# A nanobody interface on a mycobacterial minor tail protein

The target is a minor tail protein from Mycobacteriaceae, or possibly one domain of it: MSLDETYVATRRQLRGVAESLIAGPQYRATGTIRLAVRPDGFAGVAVPLAVHGTQLVWPDGAAALAGPVGALADAAGVAPGPPEGVYDVVDPLPVDAALDVDATVADWLYRSHYAGGHAIKTVLPEAHPVLWPEHFDVAATEDEVNYGVSAGDDYHPTPYAYVGPWTERTGPFWNAPFGAVRPLDAAHDVDELAAQITEFFQQGRREL

The starting binder is a nanobody (VHH) of 112 residues: EVQLVESGGGLVQAGGSLRLSCVASGIDISDDIMAWYRQPPGNERDWVATIWDDFLDYADSVKGRFTVSRDNAKNTLYLQMNSLEPEDTATYYCWDYDRFIWGQGTLVTVSS

In silico complex, binder last:
Amino acid sequence: MSLDETYVATRRQLRGVAESLIAGPQYRATGTIRLAVRPDGFAGVAVPLAVHGTQLVWPDGAAALAGPVGALADAAGVAPGPPEGVYDVVDPLPVDAALDVDATVADWLYRSHYAGGHAIKTVLPEAHPVLWPEHFDVAATEDEVNYGVSAGDDYHPTPYAYVGPWTERTGPFWNAPFGAVRPLDAAHDVDELAAQITEFFQQGRREL
Amino acid sequence: EVQLVESGGGLVQAGGSLRLSCVASGIDISDDIMAWYRQPPGNERDWVATIWDDFLDYADSVKGRFTVSRDNAKNTLYLQMNSLEPEDTATYYCWDYDRFIWGQGTLVTVSS
């Protein structure tokens, strides 16, 4: 299995965990779907649940992101499922799905998200970066322009930074249908990624 | 030793106020996502409030009555509780989302 295939499989599993084991239960209990990026994972903001490396972590325990989703939910004491009535849920993680999160590519995903959150705070100091479960991106909006880092999607399967103005732009910087993108490299550490994403966002602001 | 220690709980009459503190030692909580939870007698631990950089979020049951804040110079998280009701009776805990640790708790009892 190629690095990209392993990444896409792990990305889909982590997005599913974020949506069905954290954001959904959080939404049902508190009304928010917001998540937070962390250096080695991501967390709820209104439930004491987090992904840390290749584990789901809660106050009284942890379990590997491996095996059936339903068993993991039972161990954590949560009712799994996406937040309903907030966005159109696409490809929800089934409770009988078997997790097998790859630690190496998960770390790449976490570094990309965390670096993205840092870059957003640097360039947009009044914005608050949020990890969103629907598209699995860390993002903020300022003056009708979206700034973010996606974990990957049908457009580009691996992590990429983006600048997405709500109105169309043309020119060599605007290299994607929705604005501008810059793919992120698995070989770069979090500091290198943060610097590259910051520079990319700053260029995007200049090109508006 | 890494720990979170809550204080400021006590007995208060309905309509009264209390300010809880959570002092961190062995870690710096300035950039951490921090929260308050409470456990009513015989019940599960319920979320109360989260502070996340400049972002503050509250459970519906406490909105407008409780305020979470922190003082980074003192490495301390606060919960200002106003207009207290008997339903606010609980042991209050602070939680650090970055470190995955709880404090020991402080008991708040609101009498009618």

The site centres on the target's stretch from Arg34 to His52, a mix of loops and strands, with Thr30, Val57, Pro59, Lys121 and His128 around it. In the starting complex, the binder's CDR3 and framework cover the largely nonpolar run from target Gly44 to Pro48. CDR1 lies against target Ala36 and Arg38, and CDR2 reaches target Arg34, Val45 and His128.

All structures and binding outcomes here are computed, and none has been measured. Residues are numbered sequentially along each chain, with no antibody numbering scheme. Every replacement is in the binder, and each mutant is compared with the parent sequence, meaning the best design up to that point.

## CDR2 near target Lys121

Asp54Asn leaves predicted binding about the same. The binder's aspartate only grazes target Lys121, and the asparagine makes similarly faint contact with the target from Pro125 to His128. The negative charge appears dispensable, and the parent sequence stays.

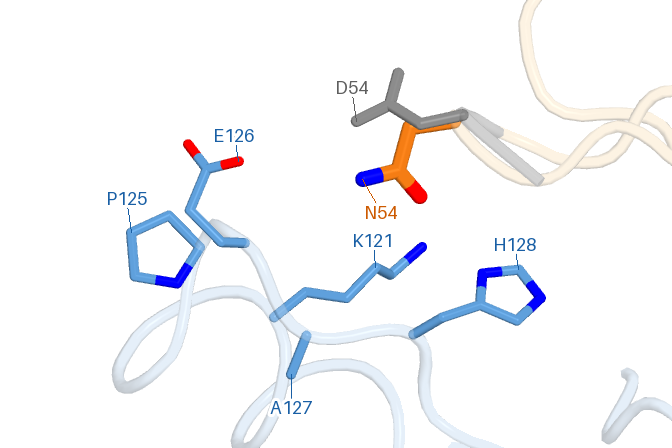
Asp54Asn, with the old side chain in gray, the new one in orange, and target Lys121 and Pro125 to His128 in blue. Dashes in these pictures mark polar contacts in a single prediction; the text counts only contacts that most of the models share.

With Asp54Ala, predicted binding is weaker. The alanine just brushes target His128. Farther away, binder Asp98 loses its salt bridge with target Arg38, while the backbones of binder Tyr97 and Asp98 gain hydrogen bonds to that arginine. Since asparagine is tolerated, a small polar side chain may help shape this turn of CDR2. Asp54 is retained.

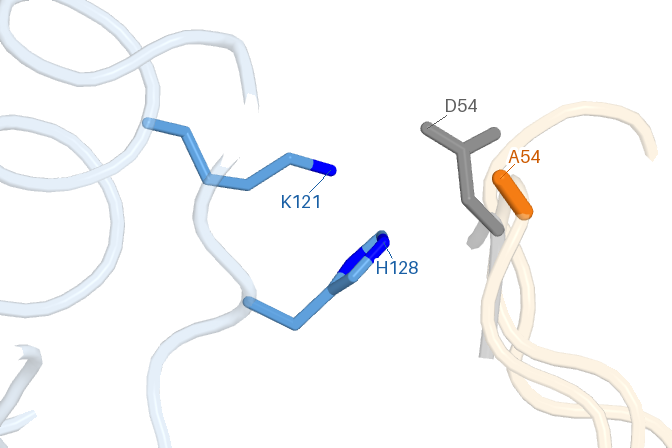
Asp54Ala with target Lys121 and His128.

## CDR3 along the target's central stretch

The Phe100Arg mutant ranks about level with the parent sequence. The binder's phenylalanine rests on target Ala50, His52 and Val57. Arginine keeps the Val57 contact and hydrogen-bonds to the backbone of target Trp58 and Gly61, while binder Tyr37 lets go of target Val47. Gains and losses may cancel, and the replacement is not adopted.

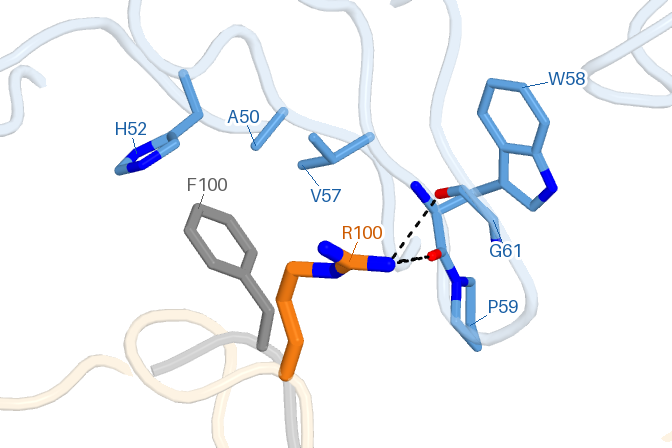
Phe100Arg with target Ala50, His52, Val57, Trp58 and Gly61.

Tyr97Leu makes no appreciable difference to the modelled interaction. The binder's tyrosine lies along target Gly44, Val45, Val47 and Pro48 and hydrogen-bonds to the backbone from Val45 to Val47. Leucine sits against target Arg38 and Ala43 instead, and binder Tyr37 again loses target Val47. The contacts do not explain why so much change costs so little. Tyr97 stays.

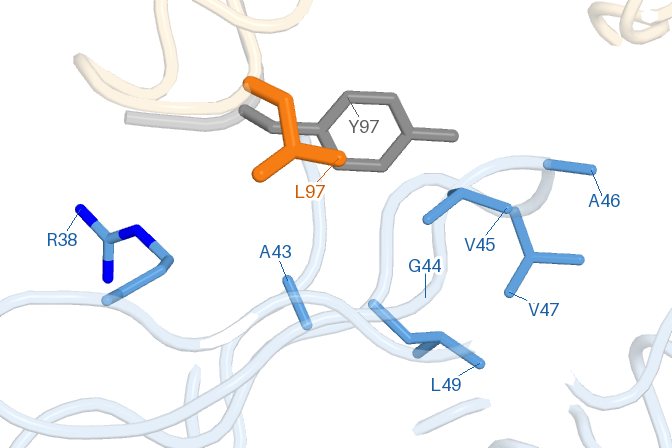
Tyr97Leu with target Arg38 and Ala43 to Val47.

## CDR2 facing target Arg34 and His128

Trp52Gln + Asp57Glu makes predicted binding much stronger, and this mutant becomes the parent sequence. Binder Trp52 spans target Leu35, Ala36, Val45 and His128, of which glutamine keeps only His128. Binder Asp57 hardly reaches target Thr32, whereas glutamate, longer by a methylene, forms a salt bridge with target Arg34. The backbone of binder Asp31 also gains a hydrogen bond to target Arg38. Better charge pairing and relief from a bulky ring are both plausible causes, but neither replacement is tested alone.

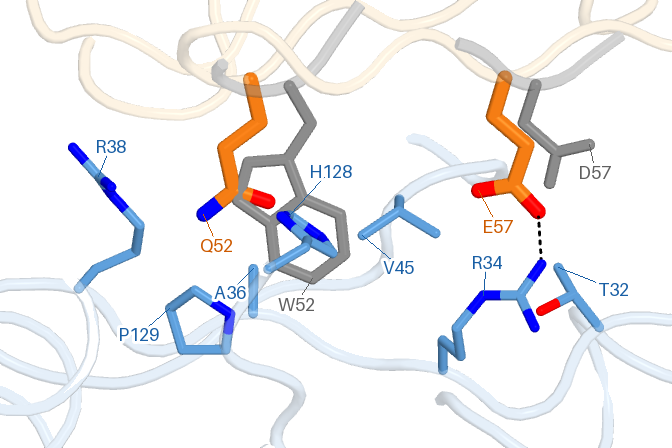
Trp52Gln + Asp57Glu with target Thr32, Arg34, Ala36, Val45 and His128.

Phe55Leu ranks worse and is dropped. Both binder side chains rest against target His128, so no partner is lost. A flat aromatic ring may simply fit the imidazole better than a branched aliphatic chain does.

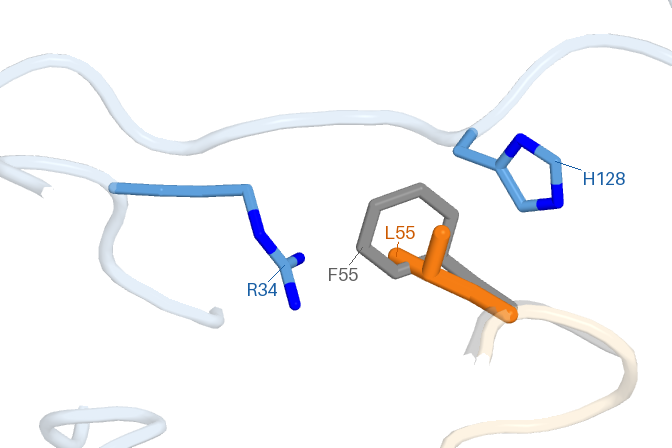
Phe55Leu with target Arg34 and His128.

Glu57Trp is expected to hurt binding. Tryptophan trades the salt bridge with target Arg34 for nonpolar contact with target Val45. Binder Gln52 also leaves target His128, and binder Asp31 loses its backbone bond to target Arg38. This suggests that an acid long enough to reach Arg34 is worth more than hydrophobic bulk, and Glu57 remains.

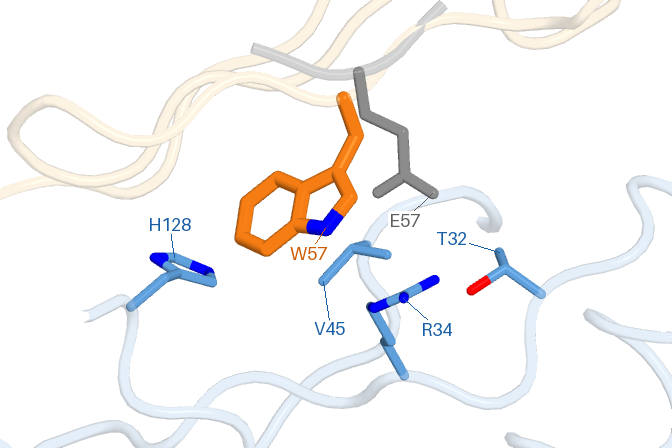
Glu57Trp with target Thr32, Arg34, Val45 and His128.

## CDR3 beside target His52

Phe100Arg, now on the parent sequence carrying Gln52 and Glu57, weakens predicted binding. Arginine touches target His52 and Val57 but gives up Ala50, and its earlier hydrogen bonds to the target backbone do not appear. Binder Glu57 gains a hydrogen bond to target Thr32. Arginine may break even here only when its charged tip finds partners, so a neutral result need not transfer between backgrounds. Phe100 is kept.

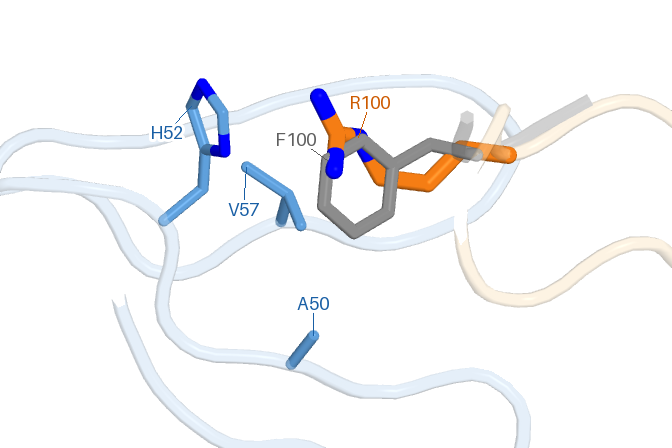
Phe100Arg with target Ala50, His52 and Val57.

## CDR1 at target Arg38, and the body of CDR2

The modelled interaction gets stronger with Ile33Gln, which is carried forward. Like isoleucine, the binder's glutamine lies against target Arg38, and its amide adds a hydrogen bond to the backbone of target Gly44. Binder Phe100 slips off target Ala50. The new bond could contribute, as could the loss of isoleucine's branch next to the backbone.

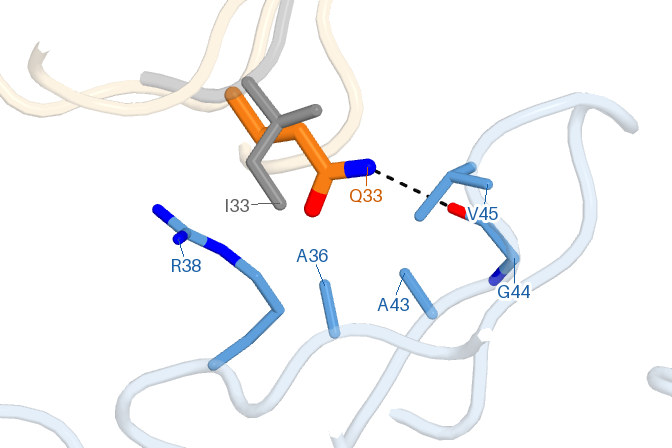
Ile33Gln with target Ala36, Arg38 and Ala43 to Val45.

Leu56Gly ranks better and joins the parent sequence. Neither residue holds a lasting contact with the target, but the binder's neighbouring Glu57 now also packs against target Val45. The effect is presumably indirect: glycine permits backbone angles that leucine disfavours, which may let CDR2 settle closer.

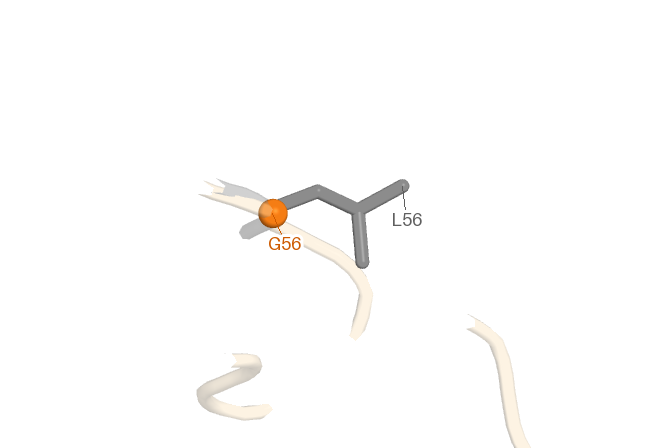
Leu56Gly, with no target residue near enough to be drawn.

## CDR3 and CDR1 around target Arg38 to Pro48

Predicted binding is weaker for Asp98Glu, so the aspartate stays. Either acid forms a salt bridge with target Arg38. With glutamate, however, binder Asp31 and Gln33 lose their contacts with that arginine, and binder Glu57 comes off target Val45. The shorter acid probably holds Arg38 where CDR1 can share it.

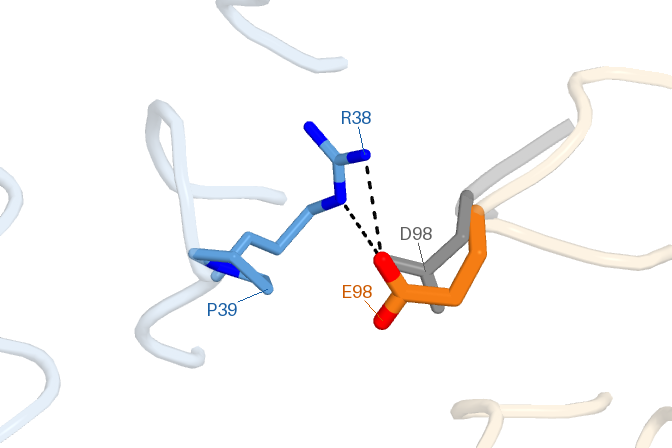
Asp98Glu with target Arg38 and Pro39.

Tyr97His also ranks below the parent sequence and is set aside. The binder's tyrosine now covers target Ala43, Gly44, Val45, Val47 and Pro48, with hydrogen bonds to the backbone of Val45 and Val47. Histidine bonds to the backbone of target Gly44 and Leu49 instead and packs only on Pro48 and Leu49. Binder Gln33 loses target Arg38, and binder Tyr37 loses its bond to target Val47. The smaller ring seems unable to fill the same space.

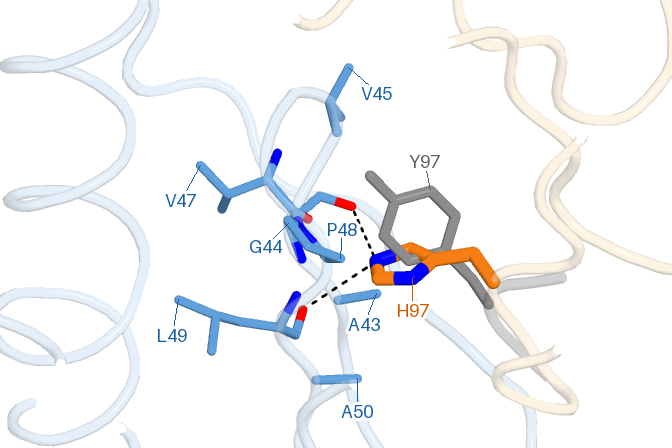
Tyr97His with target Ala43 to Val45 and Val47 to Ala50.

Gln33Leu leaves the ranking essentially unchanged, and glutamine stays. Leucine lies against target Ala36 and Arg38 without the hydrogen bond to Gly44, and binder Glu57 loses its contact with target Val45. That bond therefore looks optional. Glutamine and leucine both lack isoleucine's beta branch, so shape may matter more than polarity here.

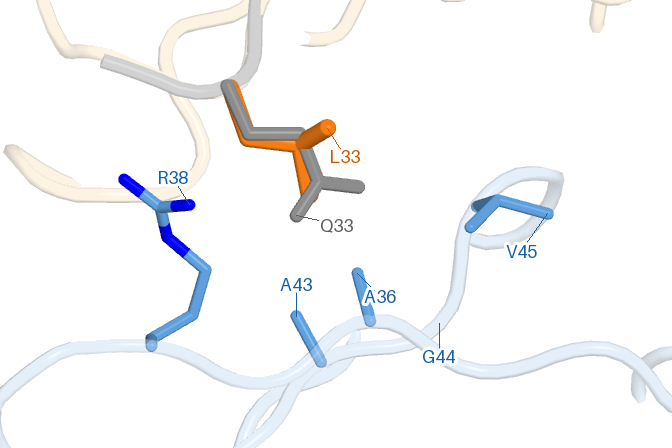
Gln33Leu with target Ala36, Arg38 and Gly44.

With Tyr97Met, the modelled interaction gets much weaker, and the mutant is discarded. Methionine keeps contact with target Ala43 and Pro48 but makes none of tyrosine's hydrogen bonds, and binder Tyr37 loses its bond to target Val47. A flexible nonpolar chain appears to be a poor substitute in this parent sequence, although leucine is tolerated in the starting one.

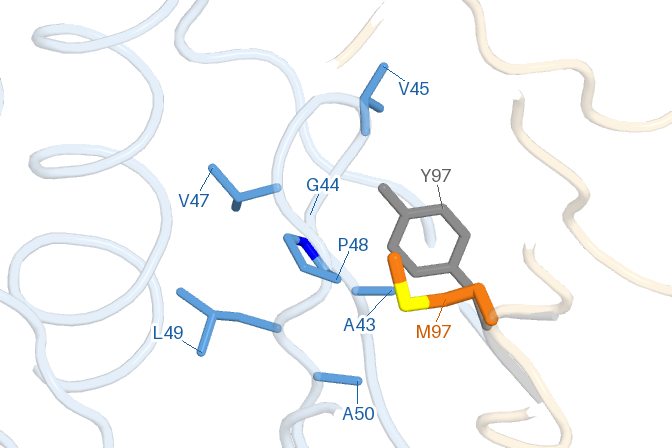
Tyr97Met with target Ala43 to Val45, Val47 and Pro48.

## The margins near target Val57 and Lys121

Phe100Thr has little effect on predicted binding and is not taken up. Threonine keeps target Val57 and releases target His52, which gains a hydrogen bond from the backbone of binder Tyr97. An aromatic ring is apparently not required at this edge.

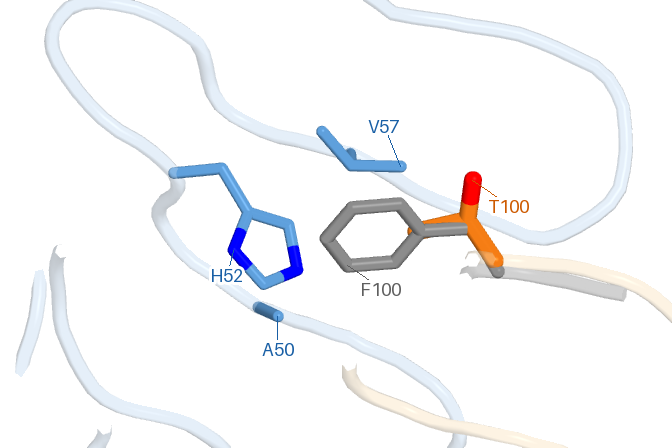
Phe100Thr with target Ala50, His52 and Val57.

Asp31Asn + Asp53Asn ranks about the same, leaving the parent sequence in place. Binder residue 31 bonds to target Arg38 through its backbone, which asparagine preserves. Binder Asp53 packs against target Lys121 and forms a salt bridge with it, while asparagine only skims it. The bridge may be worth little, as is common for exposed ion pairs, though the paired replacements could offset each other.

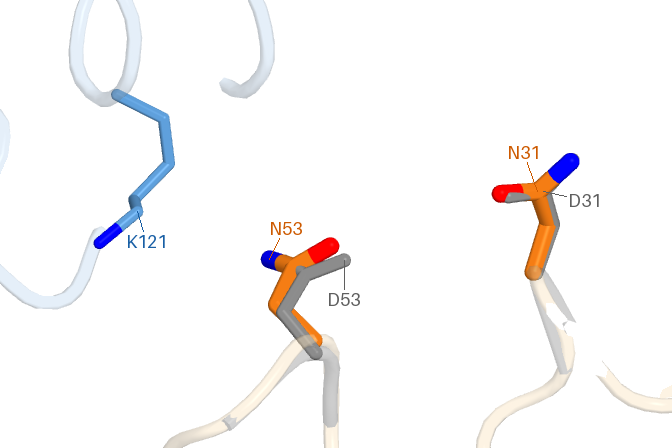
Asp31Asn + Asp53Asn with target Lys121.

## CDR3 over target Val47 and Pro48

Tyr97Ile ranks far worse and is rejected. Tyrosine's contacts from target Ala43 to Pro48 disappear, leaving isoleucine with a backbone hydrogen bond to target Arg38. The binder shifts on the target: its Asp31 and Gln33 lose their hold on target Arg38 and Gly44, while its Gln52 and Asp53 gain contacts at target Pro129 and His128. The tyrosine seems to help fix the orientation of this parent sequence.

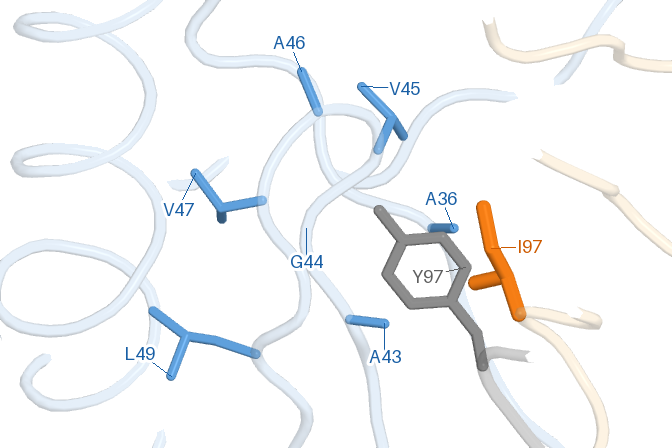
Tyr97Ile with target Ala36 and Ala43 to Val47.

For Trp95Leu + Phe100Asn, predicted binding is much weaker, and neither replacement is kept. Binder Trp95 covers target Pro48 and Pro59, whereas leucine scarcely reaches Pro48. Asparagine leaves target His52 and Val57 for Pro59. Binder Tyr37 comes off target Val47, and contacts around target Arg38 rearrange. Aromatic rings pack well on proline and position 100 tolerates threonine, so the lost tryptophan is the likelier cause, but no mutant isolates it.

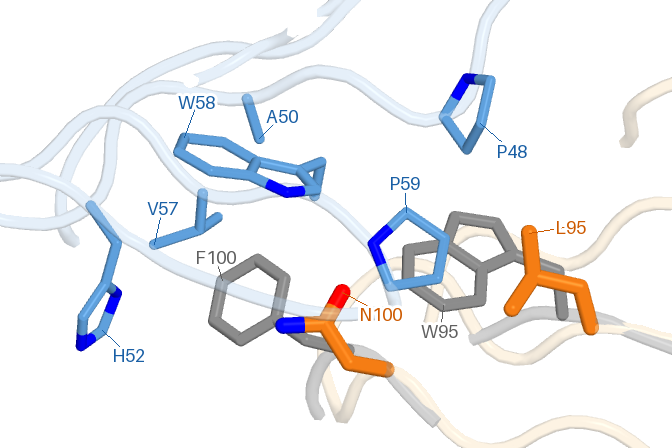
Trp95Leu + Phe100Asn with target Pro48, His52, Val57 and Pro59.

## The whole interface

The best design carries Ile33Gln + Trp52Gln + Leu56Gly + Asp57Glu. It ranks far better than the starting binder, and its interface is predicted with confidence.

Its sequence is: EVQLVESGGGLVQAGGSLRLSCVASGIDISDDQMAWYRQPPGNERDWVATIQDDFGEYADSVKGRFTVSRDNAKNTLYLQMNSLEPEDTATYYCWDYDRFIWGQGTLVTVSS

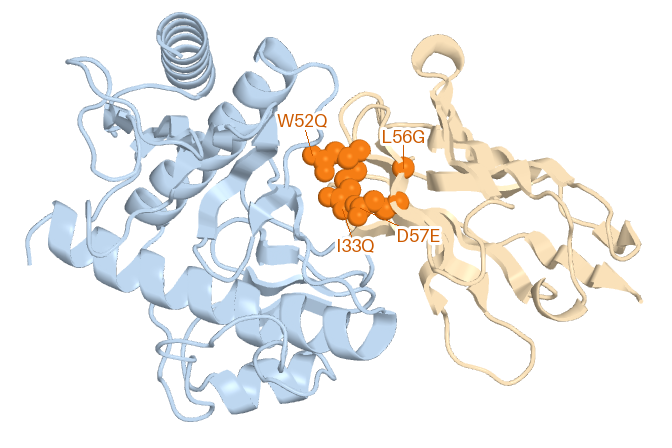
The final complex, with the target in pale blue, the binder in pale orange, and side chains that differ from the start as orange spheres.

The predictions favor a binder that covers the target's Ala43 to Pro48 stretch with aromatic side chains and hydrogen-bonds to its backbone. Binder Tyr97 is central to this in the improved design, with Trp95 on target Pro48 and Pro59. Binder Tyr37, Trp47, Thr50 and Trp102 complete the surface but are never varied.

Around that core, the predictions favor acids of the appropriate length: binder Asp98 for target Arg38, and binder Glu57, introduced together with Gln52, for target Arg34. They also favor glutamine or leucine at binder position 33, phenylalanine at 55 against target His128, and glycine at 56. Asparagine is tolerated at 54 and at 31 and 53 together, as is threonine at 100.

In the improved designs, the replacements expected to hurt are histidine, methionine or isoleucine at 97, glutamate at 98, arginine at 100, leucine at 55, tryptophan at 57, and Trp95Leu + Phe100Asn. Alanine at 54, tested only in the starting binder, is also best avoided.